# Designing an antibody Fv against Bacteroidota AhpD

The target is the alkyl hydroperoxide reductase AhpD from Bacteroidota, a member of a family of peroxide-reducing enzymes.

Target sequence, possibly a single domain: MEKYLIPGRDDVSASDQVLFDTLEKRIGFVPNLYAYYAKNATALTDLLALENRKSSLNAKEKEVVNLVVSQYNGCKYCVSAHTQLALKRGFSDEQILEIRKGSATFDPKLHALAEFSLELSSKNGKVSEATKEQFFEAGYSEANMIDVVVLAGGRTMANYIHNLVGFEIDWPLAPGLE

Starting Fv: VH: QVQLQESGPGLVKPSETLSLTCTVSGFTDDILVVHWVRQAPGKGLEWLGVINSEEFDWYNTPFTSRLTISVDTSKNQFSLKLSSVTAADTAVYYCARIHDRYFDHWGQGTLVTVSS VL: EIVLTQSPDFQSVTPKEKVTITCRASQSIERYLHWYQQKPDQSPKLLIKHASTLESGIPSRFSGSGSGTDFTLTINSLEAEDAATYYCQQYFQIPATFGQGTKLEIK

Structure prediction before any mutation:
């Protein structure tokens, strides 16, 4: 395969072709991020296994983490993709812009999640005791905390790949903050 | 033998809701996916949206306030509802299947006329 | 959204001549440009997928080329049955979009 080009279905392994077909059905198309992972023999399978694991986080909570981490890491691809998914989960445009800034004042529990996720990323996992206490006081458990870390780690990998490679963004572009 | 068939009323009054059904057969996939496309008489093709059998959907931006796409998996039926219609919504409506970013199968289409 | 601009809008052509239709994308869509033929009162019919791959059952007089932003559909030795409207399409990015169409008539 040529460097930095997105592979098509016929350019990937038979097992990844099945994953491409599944993604096209589940998401409506094969996002360039997932297609790029298929340039490695095992990476797409392992990524999807990680993303599809049972989690104690609901769909809205996952998008809060995804948006906060992606904005912090400066990944326009993932901010754009997860803006669209967050809209689908019922967030307003204004709520999404707030979440990208690391805040969710419209929902105290999601606010604690957003602040935890921002500090998790910005402090390389060295979250302050005050922020951890606020997270647990908001009603999250230690199992939730582990799931946030797993999700943030996976999202950071995706953020790094796009920031490193710069393949075309095949989602509507997220608006700038301001 | 993948087949898609649109059905619905041919005439809808202005300000009312246009309702269509797409019945699919011959799909072997665990997850069924249908796209909706329309074509006003003498005009080009306009993508409306997509839905799958797990109810994940995307709507084209101009239609987000008026369009609802749904699925009844027990009947292999996909439905489209477009509210508050005007004469501009007069079109042939198609359902279609996508594969690897192209539409490989189309229904025959059904004409819906919006008129008093 | 990605705008596809076809050229020409209309062309009257003589049988057996070569016909070229272009499609220009407002941004790179790599090779993910597809061509459809539509005859009156019929649904679109896929001709070319991924810029240059001929769909099964389509006559070899049809061919496609291009990548990035500039794409071409070619009909070598036009036949009377090729009178139709031709559309290019992308789904590289949501929403899926189509060119405005090129109508071919036979002289």
């Amino acid at each position: 395969m040529e460097k930095y080009l997105i592979p098509g279905r016929d350019d990937v392994s038979a097992s990844d072709q099945v994953l491409f077909d599944t993604l096209e059905k589940r998401i409506g198309f094969v996002p360039n991020l997932y297609a790029y992972y298929a340039k490695n023999a095992t990476a797409l399978t392992d990524l999807l296994a990680l993303e599809n694991r049972k989690s104690s986080l609901n769909a809205k909570e996952k998008e809060v983490v995804n948006l906060v981490v992606s904005q912090y890491n400066g990944c326009k691809y993932c901010v754009s993709a997860h803006t669209q998914l967050a809209l689908k989960r019922g967030f307003s445009d204004e709520q999404i812009l707030e979440i990208r800034k690391g805040s969710a004042t419209f929902d105290p529990k999601l606010h604690a999640l957003a602040e935890f996720s921002l500090e998790l990323s910005s402090k390389n996992g060295k979250v302050s005791e005050a922020t951890k206490e606020q997270f647990f006081e908001a009603g999250y458990s230690e199992a939730n905390m582990i799931d946030v870390v797993v999700l943030a780690g996976g999202r950071t990998m995706a953020n790094y790949i796009h920031n490193l490679v710069g393949f075309e963004i095949d989602w509507p572009l997220a608006p700038g903050l301001e | 033998q993948v087949q898609l068939q649109e059905s619905g009323p041919g005439l809808v009054k202005p300000s009312e809701t246009l309702s269509l059904t797409c019945t699919v057969s011959g799909f072997t996939d665990d997850i069924l996916v249908v796209h909706w496309v329309r074509q006003a008489p003498g005009k080009g093709l306009e993508w409306l949206g997509v839905i799958n059998s797990e109810e994940f959907d995307w709507y084209n931006t101009p239609f987000t306030s008026r369009l609802t796409i749904s699925v009844d998996t027990s009947k292999n039926q996909f439905s489209l509802k477009l509210s508050s219609v005007t004469a501009a919504d007069t079109a042939v409506y198609y359902c279609a299947r996508i594969h690897d970013r192209y539409f490989d199968h189309w229904g025959q289409g059904t004409l819906v006329t919006v008129s008093s | 959204e990605i705008v596809l601009t076809q050229s020409p809008d209309f062309q009257s052509v003589t049988p057996k001549e070569k016909v070229t239709i272009t499609c220009r994308a407002s941004q790179s869509i790599e090779r993910y440009l597809h061509w459809y033929q539509q005859k009156p009162d019929q649904s679109p019919k896929l001709l070319i997928k991924h810029a240059s791959t001929l769909e099964s059952g389509i006559p070899s007089r049809f061919s496609g080329s291009g990548s990035g932003t500039d794409f071409t559909l070619t009909i070598n030795s036009l036949e009377a049955e090729d009178a139709a409207t031709y559309y290019c399409q992308q789904y590289f990015q949501i929403p899926a979009t189509f060119g405005q169409g090129t109508k071919l008539e036979i002289k």

The site combines helices and loops. It takes in the target's N-terminal stretch from Y4 to D11, a helix end and loop from E24 to V30, a helical patch at Q84, L85 and K88, and a C-terminal loop from E168 to P172.

No experiment backs the structures or binding outcomes here; all are predictions. Numbering runs sequentially along each chain and follows no antibody scheme. Each step is compared with the current lead, initially the starting Fv.

## The heavy-chain loops and the surface around target K25

Step 1 replaces heavy-chain W with I at position 58, in CDR-H2, and predicted affinity is about unchanged. The tryptophan hydrogen-bonds to the backbone of target I27 and lies against target Q84, L85 and W171, whereas isoleucine reaches only W171. Some CDR-H3 contacts also go, but the light chain gains contacts with target I6, E168 and D170, which may compensate. The current lead keeps W58.

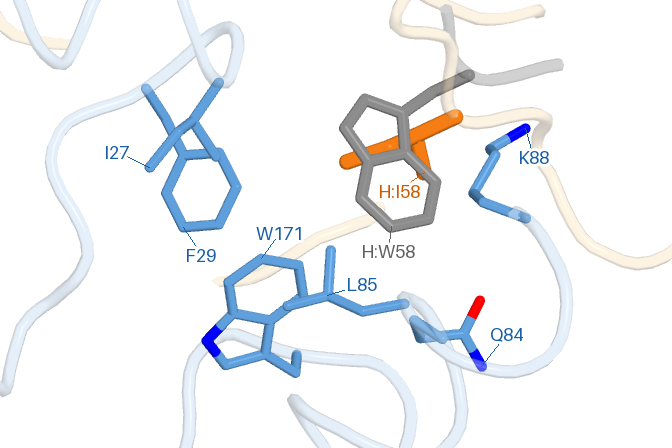
Heavy-chain W to I at position 58, with the old side chain gray, the new one orange and target residues, including I27, Q84, L85 and W171, blue. Here and below, any dashes link polar atoms that lie close in one sampled model; the text goes by what most predictions agree on, which may be fewer bonds.

Step 2 makes two heavy-chain CDR-H3 replacements, I to N at position 98 and D to E at position 100. Predicted affinity falls sharply. In the current lead, I98 rests against target E24, while D100 lies against target R9 and hydrogen-bonds through its own backbone to E24. The variant cannot be placed reliably. Losing a hydrophobic side chain or lengthening the acid could each disturb the loop, and neither replacement is kept.

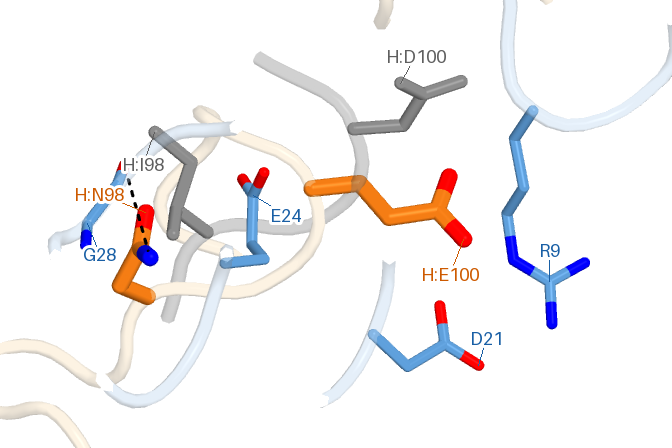
Heavy-chain I to N at position 98 and D to E at position 100, with target R9, D21, E24 and G28.

Step 3, heavy-chain V to Y at position 33 in CDR-H1, gives a far poorer predicted binder. The small valine sits against target K25, which heavy-chain D29 and I31 also touch. No dependable pose emerges for tyrosine, but its ring plausibly needs more room than this helix end allows. Valine stays.

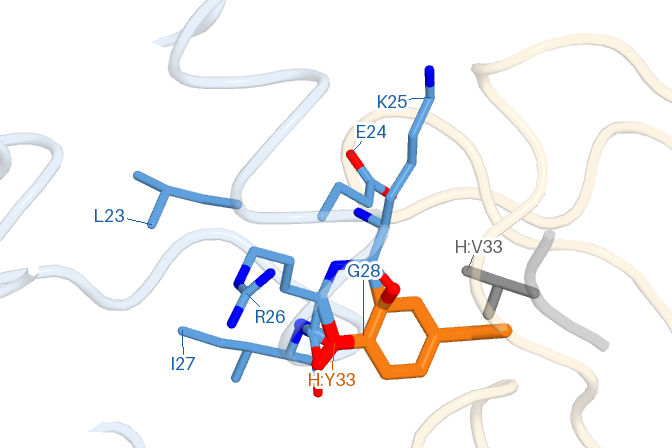
Heavy-chain V to Y at position 33, beside target L23 through G28.

Step 4 combines heavy-chain W to F at position 58 with light-chain E to S at position 30, in CDR-L1. The pair is expected to hurt badly and is dropped. Phenylalanine lacks the ring NH that tryptophan can offer the backbone of target I27, and light-chain E30 only grazes target I6 beforehand. Yet isoleucine also lacks that donor and is tolerated, so the hydrogen bond alone is a weak explanation. With the variant's placement uncertain, the cause stays open.

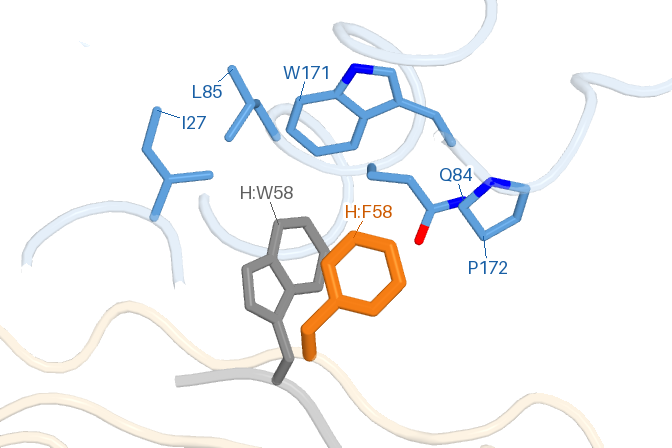
Heavy-chain W to F at position 58, with target I27, Q84, L85, W171 and P172.

In step 5, heavy-chain V to E at position 33 is expected to reduce affinity greatly. An acid near target K25 may look attractive, but that lysine already forms a salt bridge with heavy-chain D29. There is no trustworthy pose to inspect; possibly glutamate trades valine's compact fit for a long, charged group that is costly to bury. It is not adopted.

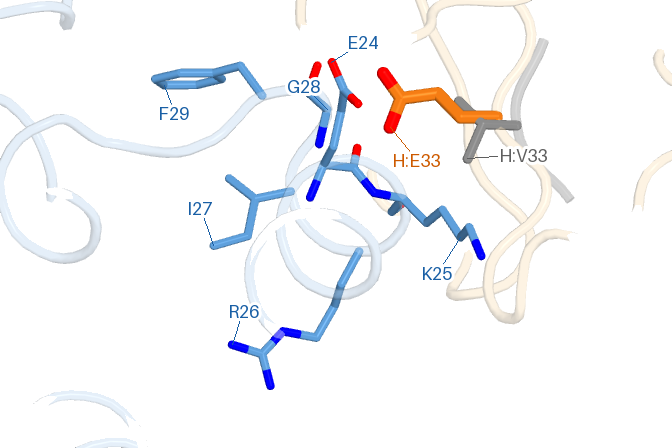
Heavy-chain V to E at position 33, laid onto the earlier design's pose beside target E24 through F29.

Step 6 changes heavy-chain R to Y at position 101, in CDR-H3, and predicted affinity falls. Arginine hydrogen-bonds to the backbone of target V30 and uses its own backbone to bond with target E24. A rigid aromatic ring may fit less well than the flexible arginine, although the variant's binding mode is unresolved. R101 remains.

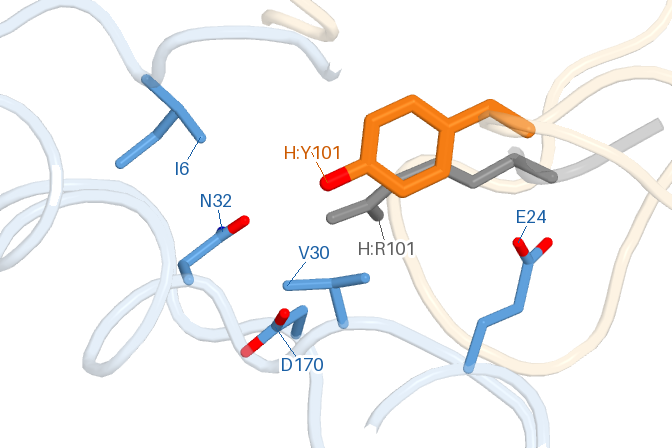
Heavy-chain R to Y at position 101, with target I6, E24, V30, N32 and D170.

Step 7 changes heavy-chain D to T at position 57, in CDR-H2, and predicted affinity rises. Aspartate's salt bridge to target K88 gives way to a hydrogen bond from the threonine backbone to the same lysine. Elsewhere, light-chain F92 picks up target I6, while heavy-chain R101 loses its bond to target V30 and light-chain Y91 its packing against target G28. Exposed salt bridges often contribute little once desolvation is paid for, which may be why a neutral residue does well. T57 enters the current lead.

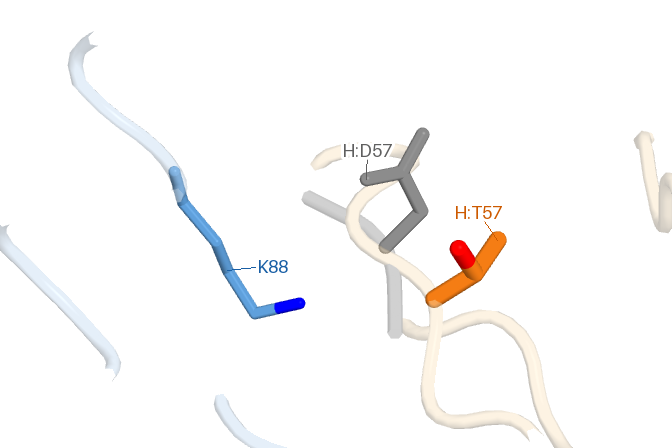
Heavy-chain D to T at position 57, next to target K88.

## CDR-L3 and its neighbours at the target's C-terminal loop

Step 8 pairs heavy-chain V to Y at position 33 with light-chain Q to T at position 93, in CDR-L3. The result is a much poorer predicted binder and is set aside. In the current lead, V33 touches target K25, and Q93 hydrogen-bonds to the backbone of target I169 while resting on target D170. The new contacts cannot be assigned with confidence. Tyrosine alone causes a similar drop in step 3, so this says little about the threonine.

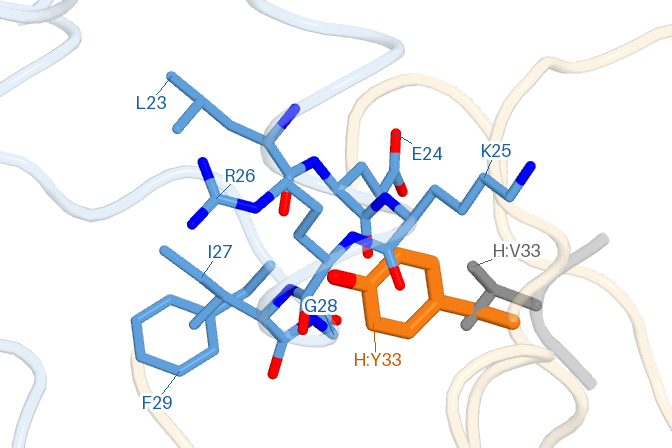
Heavy-chain V to Y at position 33, laid onto the earlier design's pose beside target L23 through F29.

With step 9, light-chain F to E at position 92, predicted affinity falls steeply. This CDR-L3 phenylalanine lies against target I6, N32 and E168, spanning separate stretches of the target chain. Glutamate removes that broad surface and could be repelled by E168, though the modelled complex is too uncertain to confirm either. F92 is retained.

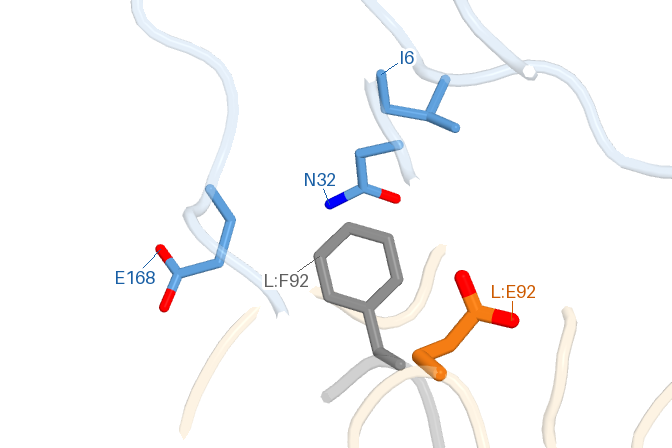
Light-chain F to E at position 92, among target I6, N32 and E168.

Step 10, light-chain Q to K at position 93, leaves predicted affinity essentially level. Lysine keeps the packing against target D170 but gives up the hydrogen bond to the backbone of target I169. A positive charge near this acidic loop may offset the loss, although no salt bridge appears. The current lead keeps Q93.

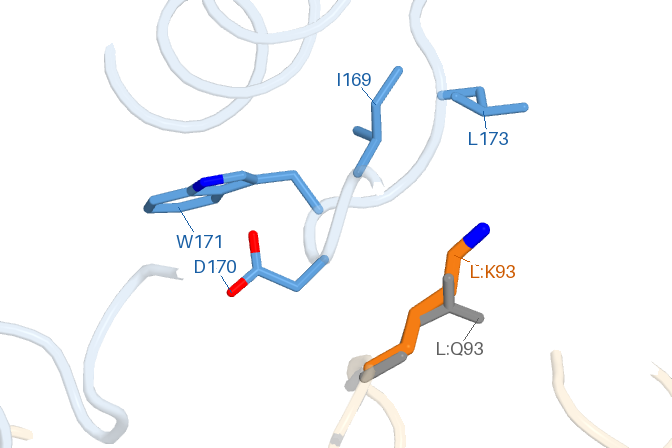
Light-chain Q to K at position 93, with target I169, D170, W171 and L173.

## Around target E24 and the N-terminal stretch

Step 11 changes heavy-chain I to L at position 98, which is expected to enhance affinity. Both side chains rest against target E24, so the contacts do not explain the difference. Leucine branches farther from the backbone and may simply sit more comfortably in CDR-H3. L98 joins T57 in the current lead.

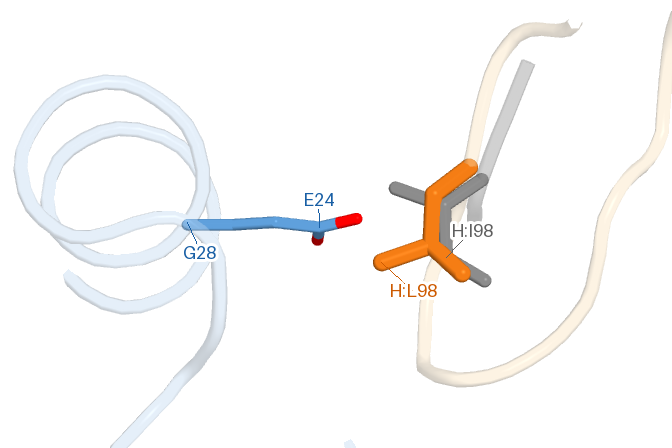
Heavy-chain I to L at position 98, with target E24 and G28.

Step 12 makes two light-chain replacements, Y to H at position 32 in CDR-L1 and F to Y at position 92. Together they are expected to hurt severely. Light-chain Y32 hydrogen-bonds to the backbones of target I6 and G8 and lies over G8; the shorter histidine keeps only the bond to I6. At position 92, tyrosine still touches target I6 and E168 but loses target N32. Heavy-chain D29 and I31 also stop packing against target K25. Either replacement could be responsible, and both are discarded.

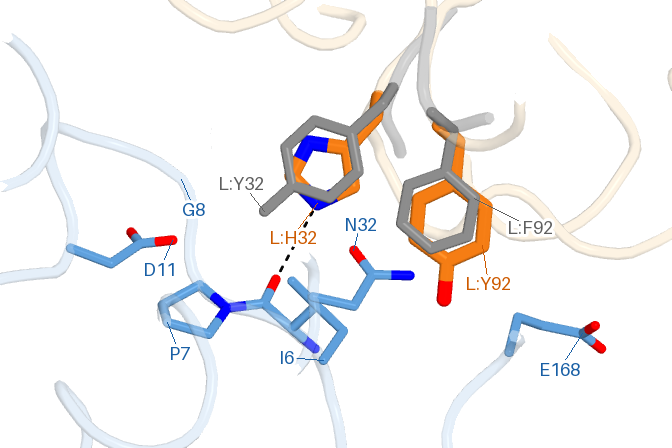
Light-chain Y to H at position 32 and F to Y at position 92, with target residues including I6, G8, N32 and E168.

Step 13 combines heavy-chain V to T at position 33 with light-chain E to Q at position 30, giving a better predicted binder. Threonine is close to valine in shape, so it keeps the packing against target K25 while adding a hydrogen bond to that residue's backbone. Glutamine preserves what E30 does in the current lead, touching target L5 and I6 and bonding to the I6 backbone. It also packs against and hydrogen-bonds to target E168, which gains a bond from light-chain S28 too. Removing a charge near E168 plausibly helps, but the credit cannot be divided. Both replacements are carried forward.

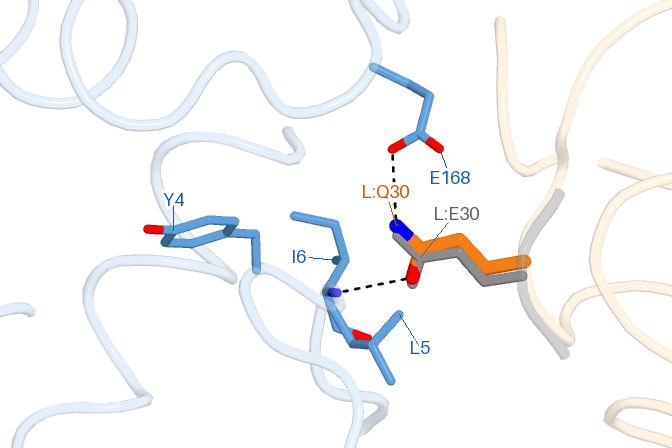
Light-chain E to Q at position 30, with target Y4, L5, I6 and E168.

Step 14 combines heavy-chain D to E at position 100 with light-chain I to N at position 94, in CDR-L3, and predicted affinity falls a long way. Glutamate keeps the packing on target R9 and the bond to target E24, but loses aspartate's hydrogen bond to the R9 backbone. Light-chain I94 lies against target F29 and shares a backbone hydrogen bond with target D170, whereas asparagine only brushes D170. Light-chain Y91 also loses target G28 and F29, and heavy-chain H99 loses target R9. A new salt bridge from light-chain R31 to target D10 apparently cannot compensate. Neither replacement is tested alone, and neither is kept.

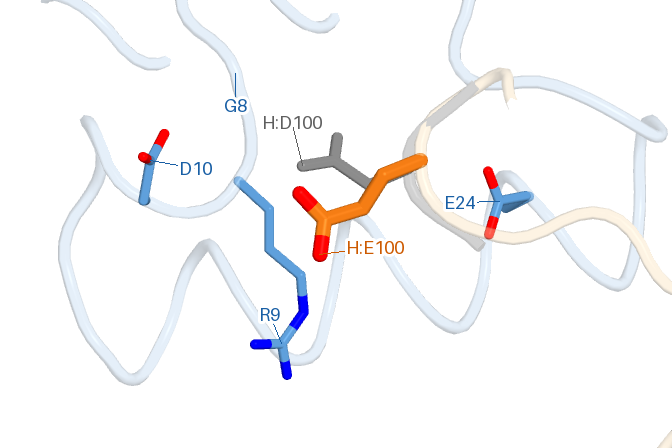
Heavy-chain D to E at position 100, with target G8, R9, D10 and E24.

Step 15, heavy-chain L to R at position 98, is expected to reduce affinity drastically. Where leucine simply rests against target E24, arginine forms a salt bridge with it, hydrogen-bonds to the backbone of target G28 and touches target F29. However, light-chain Y91 loses its own bond to G28, and heavy-chain W58 loses target L85. Burying a large charged group and unsettling other contacts probably costs more than the new ones return. L98 stays.

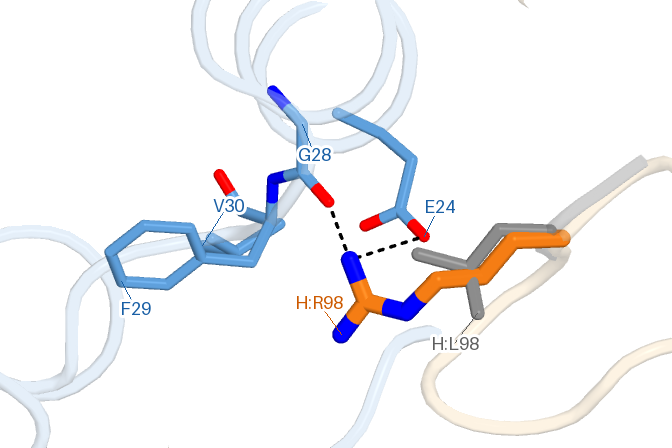
Heavy-chain L to R at position 98, with target E24, G28, F29 and V30.

## The whole interface

The best design overall carries heavy-chain T33, T57 and L98 and light-chain Q30. It is a far better predicted binder than the starting Fv, and its interface is modelled with confidence.

Final Fv: VH: QVQLQESGPGLVKPSETLSLTCTVSGFTDDILTVHWVRQAPGKGLEWLGVINSEEFTWYNTPFTSRLTISVDTSKNQFSLKLSSVTAADTAVYYCARLHDRYFDHWGQGTLVTVSS VL: EIVLTQSPDFQSVTPKEKVTITCRASQSIQRYLHWYQQKPDQSPKLLIKHASTLESGIPSRFSGSGSGTDFTLTINSLEAEDAATYYCQQYFQIPATFGQGTKLEIK

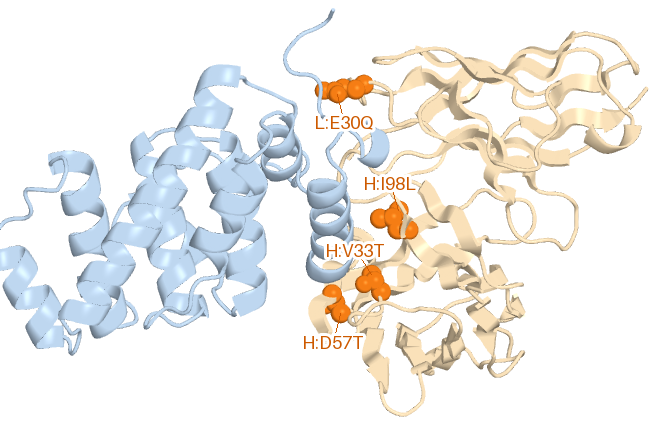
The final complex, with the target pale blue, the binder pale orange and side chains that differ from the start as orange spheres.

Around target E24 and K25, the predictions favor a close, uncharged fit at heavy-chain positions 33 and 98: a small branched residue such as threonine at the first and leucine at the second. Heavy-chain D29 supplies the salt bridge to K25, N52 bonds to the nearby target backbone, and D100 links target R9 and E24. Threonine is favored over aspartate at heavy-chain 57, facing target K88, and arginine over tyrosine at 101.

On the light chain, the predictions favor keeping Y32 along the target's N-terminal backbone, F92 against target I6, N32 and E168, and Y91 and I94 against target F29. A neutral amide at light-chain 30 appears to suit target E168. Of these positions, only 92 is tested in isolation.

There is some freedom at heavy-chain 58, which tolerates isoleucine, and light-chain 93, which tolerates lysine. The predictions argue against a bulky or acidic residue at heavy-chain 33, an acid at light-chain 92, and arginine at heavy-chain 98, even though it offers a salt bridge.